Scientist: The target is an X8 domain-containing protein from Pentapetalae.

Target sequence: MRVNAQGQMEWCVAKPGTLTEQLINNLNYACSIVDCQIISTRGACYSPDNIYNMASVVMNLYYQAEGRNFWNCNFGDSGLVAITDPSYGSCKYEFRM

Starting minibinder: GKSLREVLEEVIEEVEKLVEAGSEKLGEEVLEVIAKKLSEADEKYKKQFKMLTSGLVQGAKAAGEMSSEELIEFLRRPVKNLKKFLAN

Folding the sequences together gives this model.
Amino acid sequence: MRVNAQGQMEWCVAKPGTLTEQLINNLNYACSIVDCQIISTRGACYSPDNIYNMASVVMNLYYQAEGRNFWNCNFGDSGLVAITDPSYGSCKYEFRM
Amino acid sequence: GKSLREVLEEVIEEVEKLVEAGSEKLGEEVLEVIAKKLSEADEKYKKQFKMLTSGLVQGAKAAGEMSSEELIEFLRRPVKNLKKFLAN
């Protein structure tokens, strides 16, 4: 079971206020590495008017796939590690045990 | 300034050369390569360059906590990810 030293689950999200250009860059990079179908038009996290959320979802997919090292959430200083599940509605953020 | 592809290809090339050479100062040398290529990049690409090289930077900064052999292995993944990014 892979949790932090305090026994907490961790996700990666974009920092509040991250510029759209940076969010797009994060999304493009993460999607070159991981499967981004969850933010495709049929995906549970498709949100064309909320680039912040779509970028965060795939940044987290990358973070989980790479092993949740702290630098895997850096994204040019635009990533923030969250200890509260950021999922909402049908959009479930991945956590790899 | 150089294009994003140019500076990333040069980072990959230089890091692979440093790994092959087996330097005891591998972490410091990787950081120096990244800093140099950042300065050579066109200003419009500097933020993206920093984002794309962050895995190498963090691995290189952790070098004092691992052996040279461990650092070499640790650096393989961020190099692979950069290559995968450039192949798209």

Colleague: Every structure and outcome here is a computed prediction, not a measurement.

Scientist: The first round makes M51L/Q58L in the binder's third helix. What happens?

Colleague: The starting binder has no reliable placement on the target, so its Met51 and Gln58 have no assignable partners. The pair ranks worse. The leucine variant cannot be placed either, so contacts offer no explanation, and the start remains the baseline.

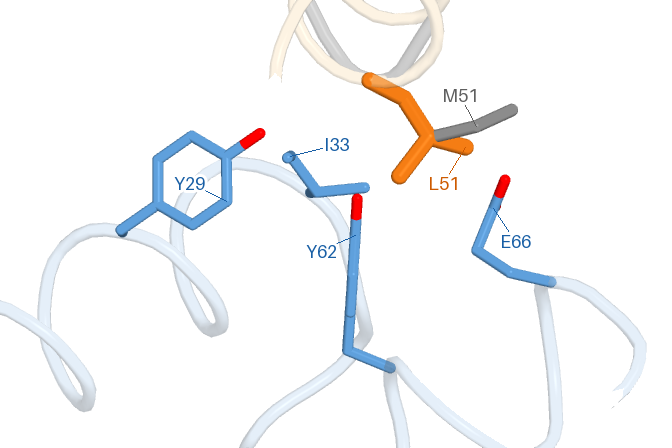
M51L near target Tyr29, Ile33, Tyr62 and Glu66, with the old binder laid onto the new pose (old side chain gray, new orange, target residues blue). In every panel, a dashed line is a polar contact in that particular model; some don't hold up in repeat predictions, and the text doesn't count them.

Scientist: What about K84V/N88L, in the binder's fourth helix and the loop after it?

Colleague: What binder Lys84 and Asn88 touch is unknown. Making both hydrophobic is predicted to be deleterious, and the binding geometry stays too uncertain to say why.

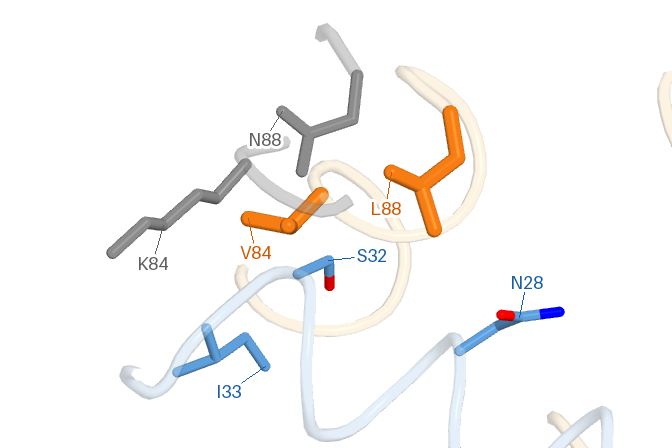
K84V/N88L with target Asn28, Ser32 and Ile33.

Scientist: And Q48T, in the third helix?

Colleague: Binder Gln48 has no dependable contacts at this stage. Predicted affinity falls. Threonine, which branches close to the backbone, generally suits helices less than glutamine does, but without a trustworthy pose that is only a possible reason.

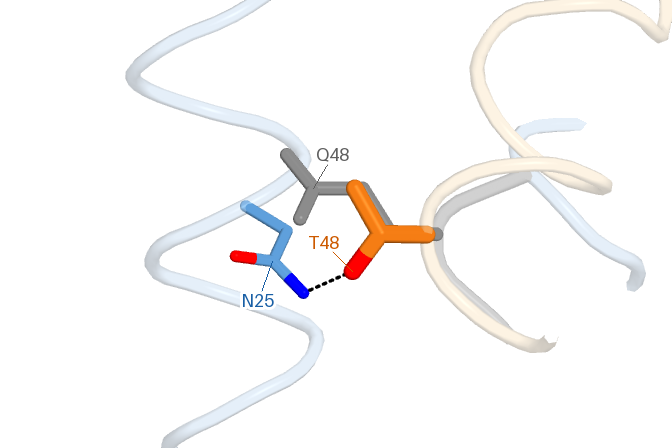
Q48T with target Asn25.

Scientist: How does N81R/N88Y fare?

Colleague: Neither binder Asn81, in the fourth helix, nor the terminal Asn88 has a known partner. The calculation disfavors the pair. With these larger side chains, the binder's position is still unresolved, and so is the cause.

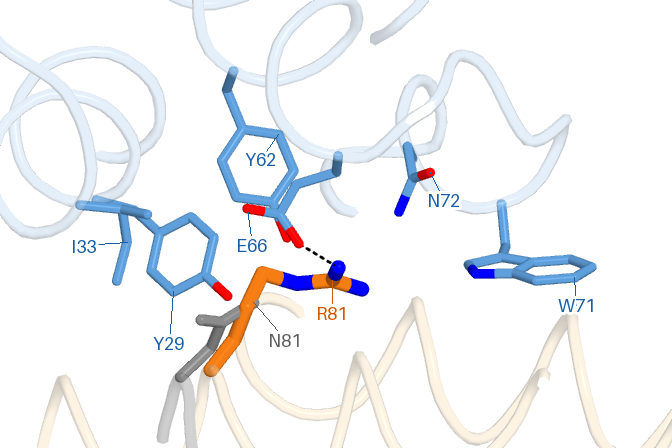
N81R with target Tyr29, Ile33, Tyr62, Glu66, Trp71 and Asn72.

Scientist: Suppose the third and fourth helices change together, with Q58E/N81G.

Colleague: Again, binder Gln58 and Asn81 cannot be located against the target. This variant ranks worse and has no credible pose. Glycine may loosen the helix, but its effect cannot be separated from that of the added charge.

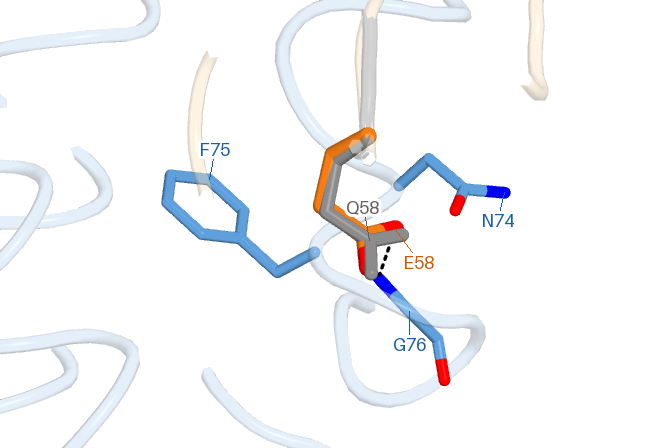
Q58E with target Asn74, Phe75 and Gly76, the old binder laid onto the new pose.

Scientist: What does N81T do alone?

Colleague: The partners of binder Asn81 are still undefined. The swap is predicted to destabilize the complex, and no reliable contacts emerge to explain it.

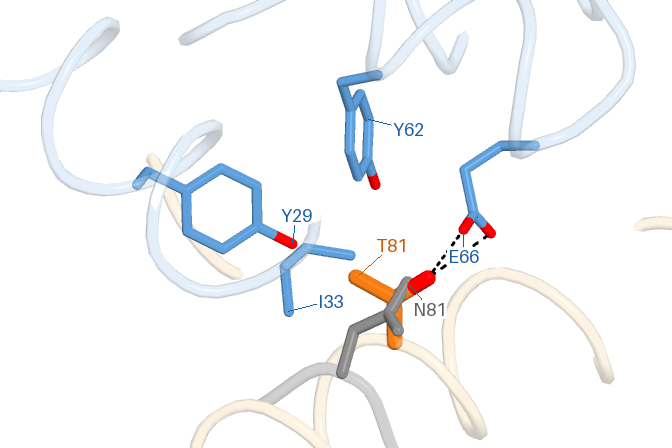
N81T with target Tyr29, Ile33, Tyr62 and Glu66.

Scientist: And M51I, back in the third helix?

Colleague: Binder Met51 likewise has no settled neighbors on the target. Isoleucine is disfavored by the calculation. It is hydrophobic too, though shorter and branched, but the placement is too doubtful to show whether shape matters. The baseline is still the start.

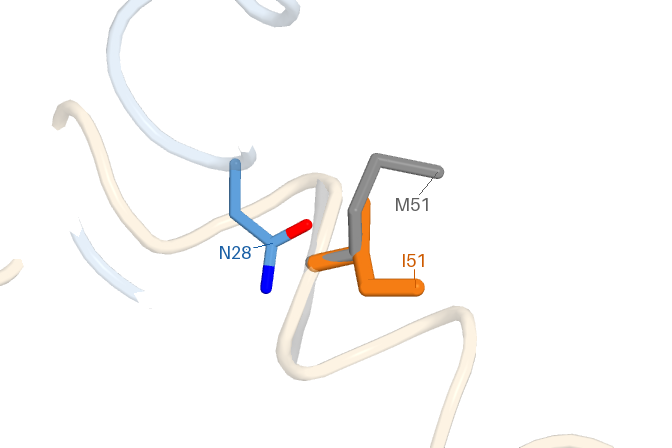
M51I with target Asn28, the old binder laid onto the new pose.

Scientist: What comes of F74A/F85Y, both in the fourth helix?

Colleague: Neither binder phenylalanine has contacts that can be trusted. The pair ranks far better and becomes the baseline. The binder now takes a defined position, with its Ala74 against target Trp71 and its Tyr85 against target Tyr29. Alanine may leave room for the bulky tryptophan, while tyrosine offers an aromatic ring with a polar tip. Since the swaps come together, neither gets the credit alone.

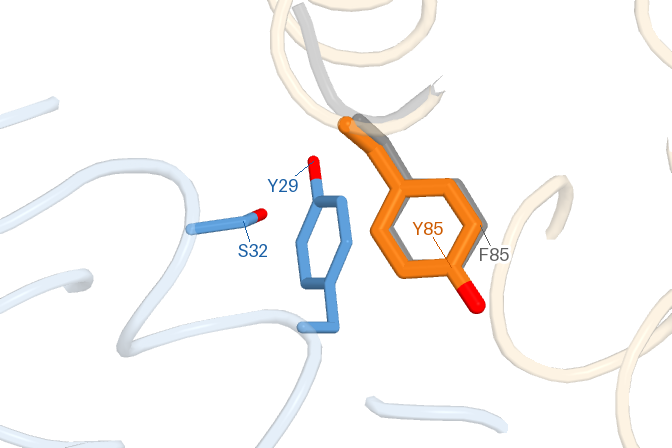
F85Y with target Tyr29 and Ser32.

Scientist: On that baseline, what does M51S do?

Colleague: Binder Met51 lies among target Asn25, Tyr29, Phe75 and Gly76. Predicted affinity falls sharply. Ser51 trades that packing for a hydrogen bond to target Gln22, while binder Gln58 gains contact with target Phe70 and a hydrogen bond to target Asn74. These additions apparently cannot replace a long nonpolar side chain covering the patch.

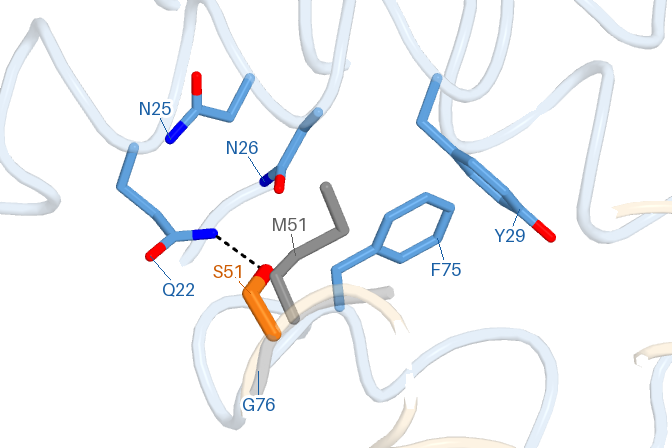
M51S with target Gln22, Asn25, Asn26, Tyr29, Phe75 and Gly76.

Scientist: How about A74R/N81S, along the fourth helix?

Colleague: Binder Ala74 touches target Trp71. Binder Asn81 rests on target Ile33 and hydrogen-bonds to target Tyr62 and Glu66. The combination is predicted to be strongly deleterious, and the defined pose disappears. Arginine might crowd the tryptophan, or serine might fall short of the polar partners, or both.

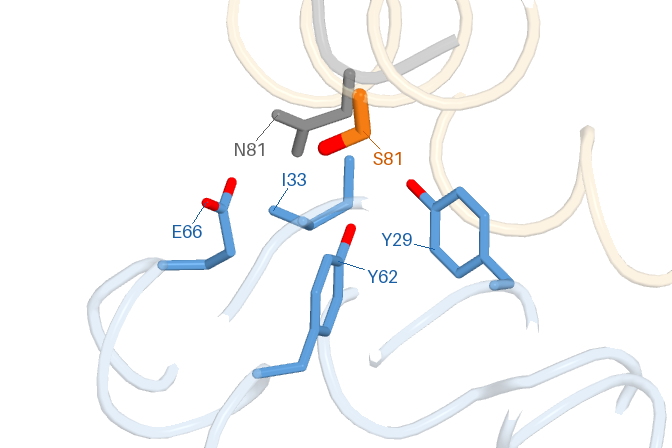
N81S with target Tyr29, Ile33, Tyr62 and Glu66, the variant laid onto the earlier design's pose.

Scientist: What is the result of M66L/K84W?

Colleague: Met66, in a binder loop, meets target Trp71, and Lys84, in the binder's fourth helix, leans on target Ile33. The variant ranks far worse and cannot be placed with confidence. Both original side chains are unbranched and flexible, so their replacements may fit less easily, though either swap could be responsible.

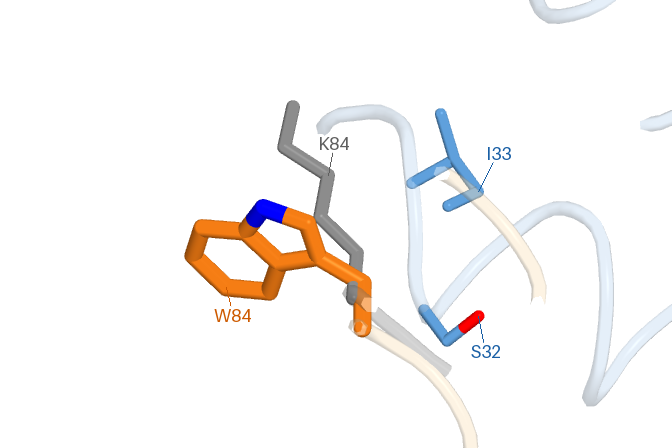
K84W with target Ser32 and Ile33.

Scientist: And Y85E by itself?

Colleague: Binder Tyr85 sits against target Tyr29. The calculation strongly disfavors glutamate, and no dependable pose remains. A charged carboxylate is probably a poor substitute for a broad ring beside that aromatic side chain.

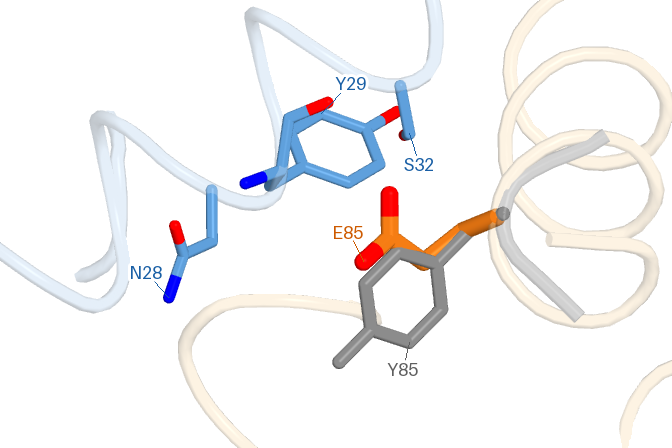
Y85E with target Asn28, Tyr29 and Ser32, the variant laid onto the earlier design's pose.

Scientist: N81S/N88Q keeps both positions polar. How does that round go?

Colleague: Binder Asn81 has its hydrogen bonds to target Tyr62 and Glu66 and its contact with target Ile33, while binder Asn88 only grazes target Ser32. There is a large fall in predicted affinity. Ser81 still touches Ile33 but makes neither hydrogen bond, and Gln88 settles against Ser32. Elsewhere, binder Arg77 gains a hydrogen bond to the backbone of target Glu66, but binder Gln48 parts from target Asn25 and binder Met51 from target Tyr29. Serine is probably too short to link the two polar partners as the amide does, although the swap at 88 may share the blame.

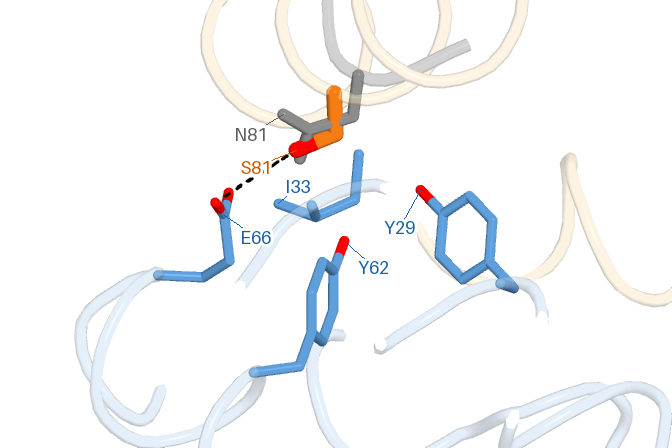
N81S with target Tyr29, Ile33, Tyr62 and Glu66.

Scientist: What about Y85L?

Colleague: This puts an aliphatic side chain where the ring of binder Tyr85 meets target Tyr29. It is predicted to destabilize the complex greatly, leaving the placement uncertain. Taken with the glutamate result, this suggests that hydrophobicity is not enough, and that tyrosine's flat shape, its hydroxyl or both matter.

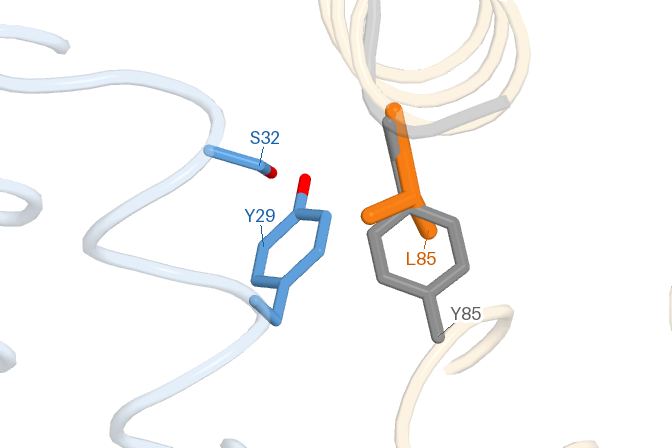
Y85L with target Tyr29 and Ser32, the variant laid onto the earlier design's pose.

Scientist: What happens with M51Y/R77H, one swap in the third helix and one in the fourth?

Colleague: Binder Met51 covers target Asn25, Tyr29, Phe75 and Gly76. Binder Arg77 lies along target Glu66, forms a salt bridge with it and hydrogen-bonds to the backbone of target Ala65. The pair ranks far worse than the baseline. Tyr51 keeps the methionine's partners and also touches and hydrogen-bonds to target Asn26, while binder Gln48 switches from packing against target Asn25 to a hydrogen bond with it. His77 makes only a hydrogen bond to Glu66. Histidine is shorter than arginine and mostly uncharged, so the lost salt bridge is a plausible cause, but a cost from the stiffer, bulkier residue at 51 cannot be excluded.

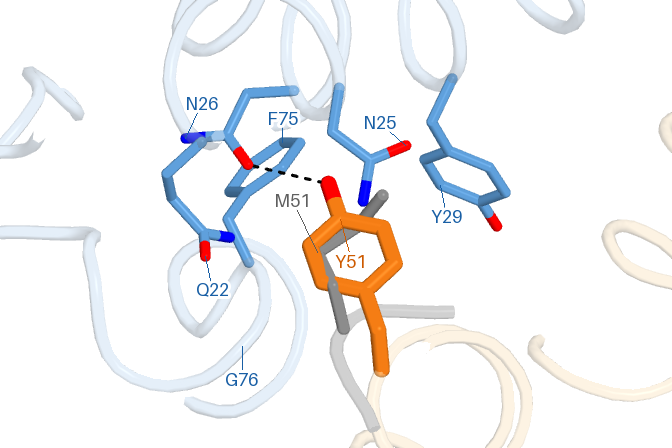
M51Y with target Gln22, Asn25, Asn26, Tyr29, Phe75 and Gly76.

Scientist: How does N81Y compare with the baseline?

Colleague: It replaces the binder amide that sits on target Ile33 and links target Tyr62 and Glu66. Tyrosine is heavily disfavored by the calculation, and the binder no longer has a clear position. Its ring is probably too large for the space and would carry the hydroxyl past those partners. The site seems to select for length and hydrogen-bonding geometry together.

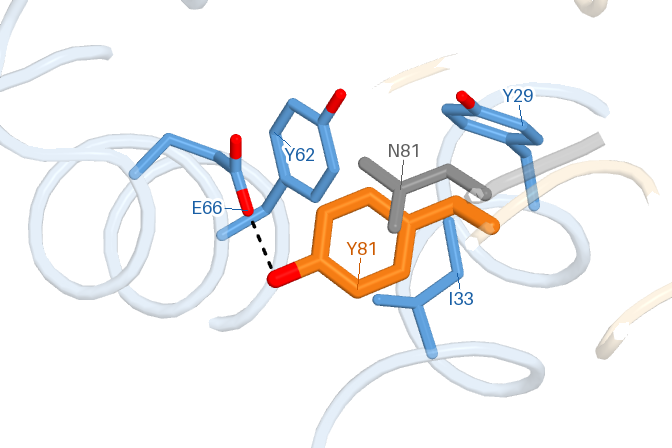
N81Y with target Tyr29, Ile33, Tyr62 and Glu66.

Scientist: And L52W, in the third helix?

Colleague: Binder Leu52 rests against target Tyr29. The swap is predicted to be highly deleterious, with no reliable pose from which to read new contacts. Binder Met51 and Tyr85 already gather around the same target ring, so there may be no room for an indole.

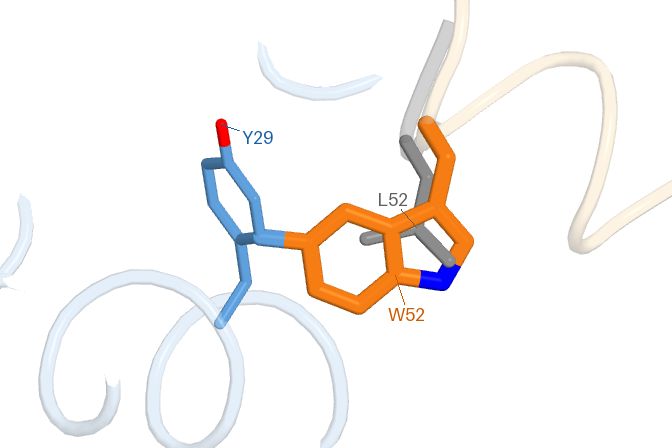
L52W with target Tyr29.

Scientist: What does G59I do, further along that helix?

Colleague: Binder Gly59, having no side chain, makes only glancing contact with target Trp71. The swap is predicted to be beneficial and joins the baseline. Ile59 packs against Trp71, and binder Met51 now reaches target Asn26 as well. Hydrogen bonds are lost between binder Ser54 and target Asn74, and between binder Arg77 and the backbone of target Ala65. The added nonpolar surface against the tryptophan likely outweighs those losses, and replacing glycine may also steady the helix.

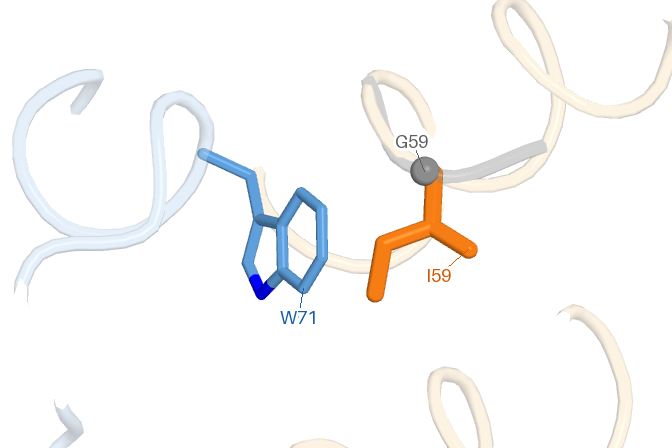
G59I with target Trp71.

Scientist: Which design ranks highest overall?

Colleague: The one carrying G59I/F74A/F85Y. It ranks far better than the start, and its interface is predicted with confidence.

Final minibinder: GKSLREVLEEVIEEVEKLVEAGSEKLGEEVLEVIAKKLSEADEKYKKQFKMLTSGLVQIAKAAGEMSSEELIEALRRPVKNLKKYLAN

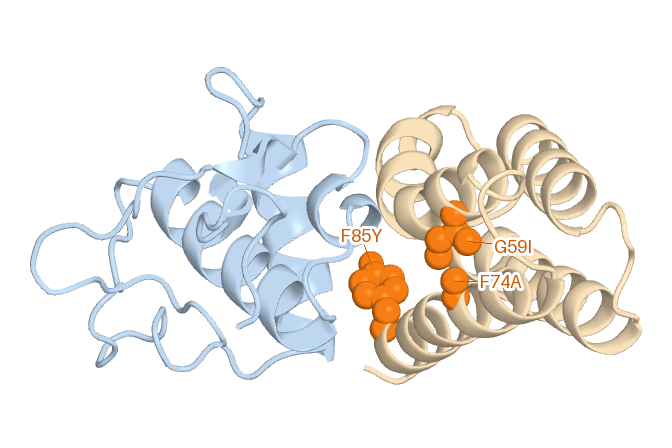
The whole final complex, with the target pale blue, the binder pale orange and the side chains changed by G59I/F74A/F85Y as orange spheres.

Scientist: So what does this target want from a binder?

Colleague: The predictions favor well-fitted packing around two target rings, Trp71 and Tyr29, supplied mainly by the binder's third and fourth helices. Around Trp71, they favor a hydrophobic side chain such as isoleucine at binder position 59, alongside binder Gln58, Met66 and a small Ala74, though the alanine is never tested alone. Around Tyr29, they favor a long, flexible methionine at binder position 51, a medium-sized leucine at 52 and tyrosine at 85.

The polar part of the modelled interface centers on target Glu66. Binder Asn81 hydrogen-bonds to it and to target Tyr62, and binder Arg77 supplies the opposite charge. Nearby, binder Lys84 and Asn88 hydrogen-bond to the backbone of target Ile33 and Ser32, respectively. Every variant that replaces Asn81 ranks worse, while the evidence for 77, 84 and 88 comes only from paired swaps.

The calculation argues against shrinking binder position 51 to serine, putting large rings at 52 or 81, and giving up the ring at 85. It also cautions against trading an existing fit for new hydrogen bonds, since several variants gain one and still rank far worse.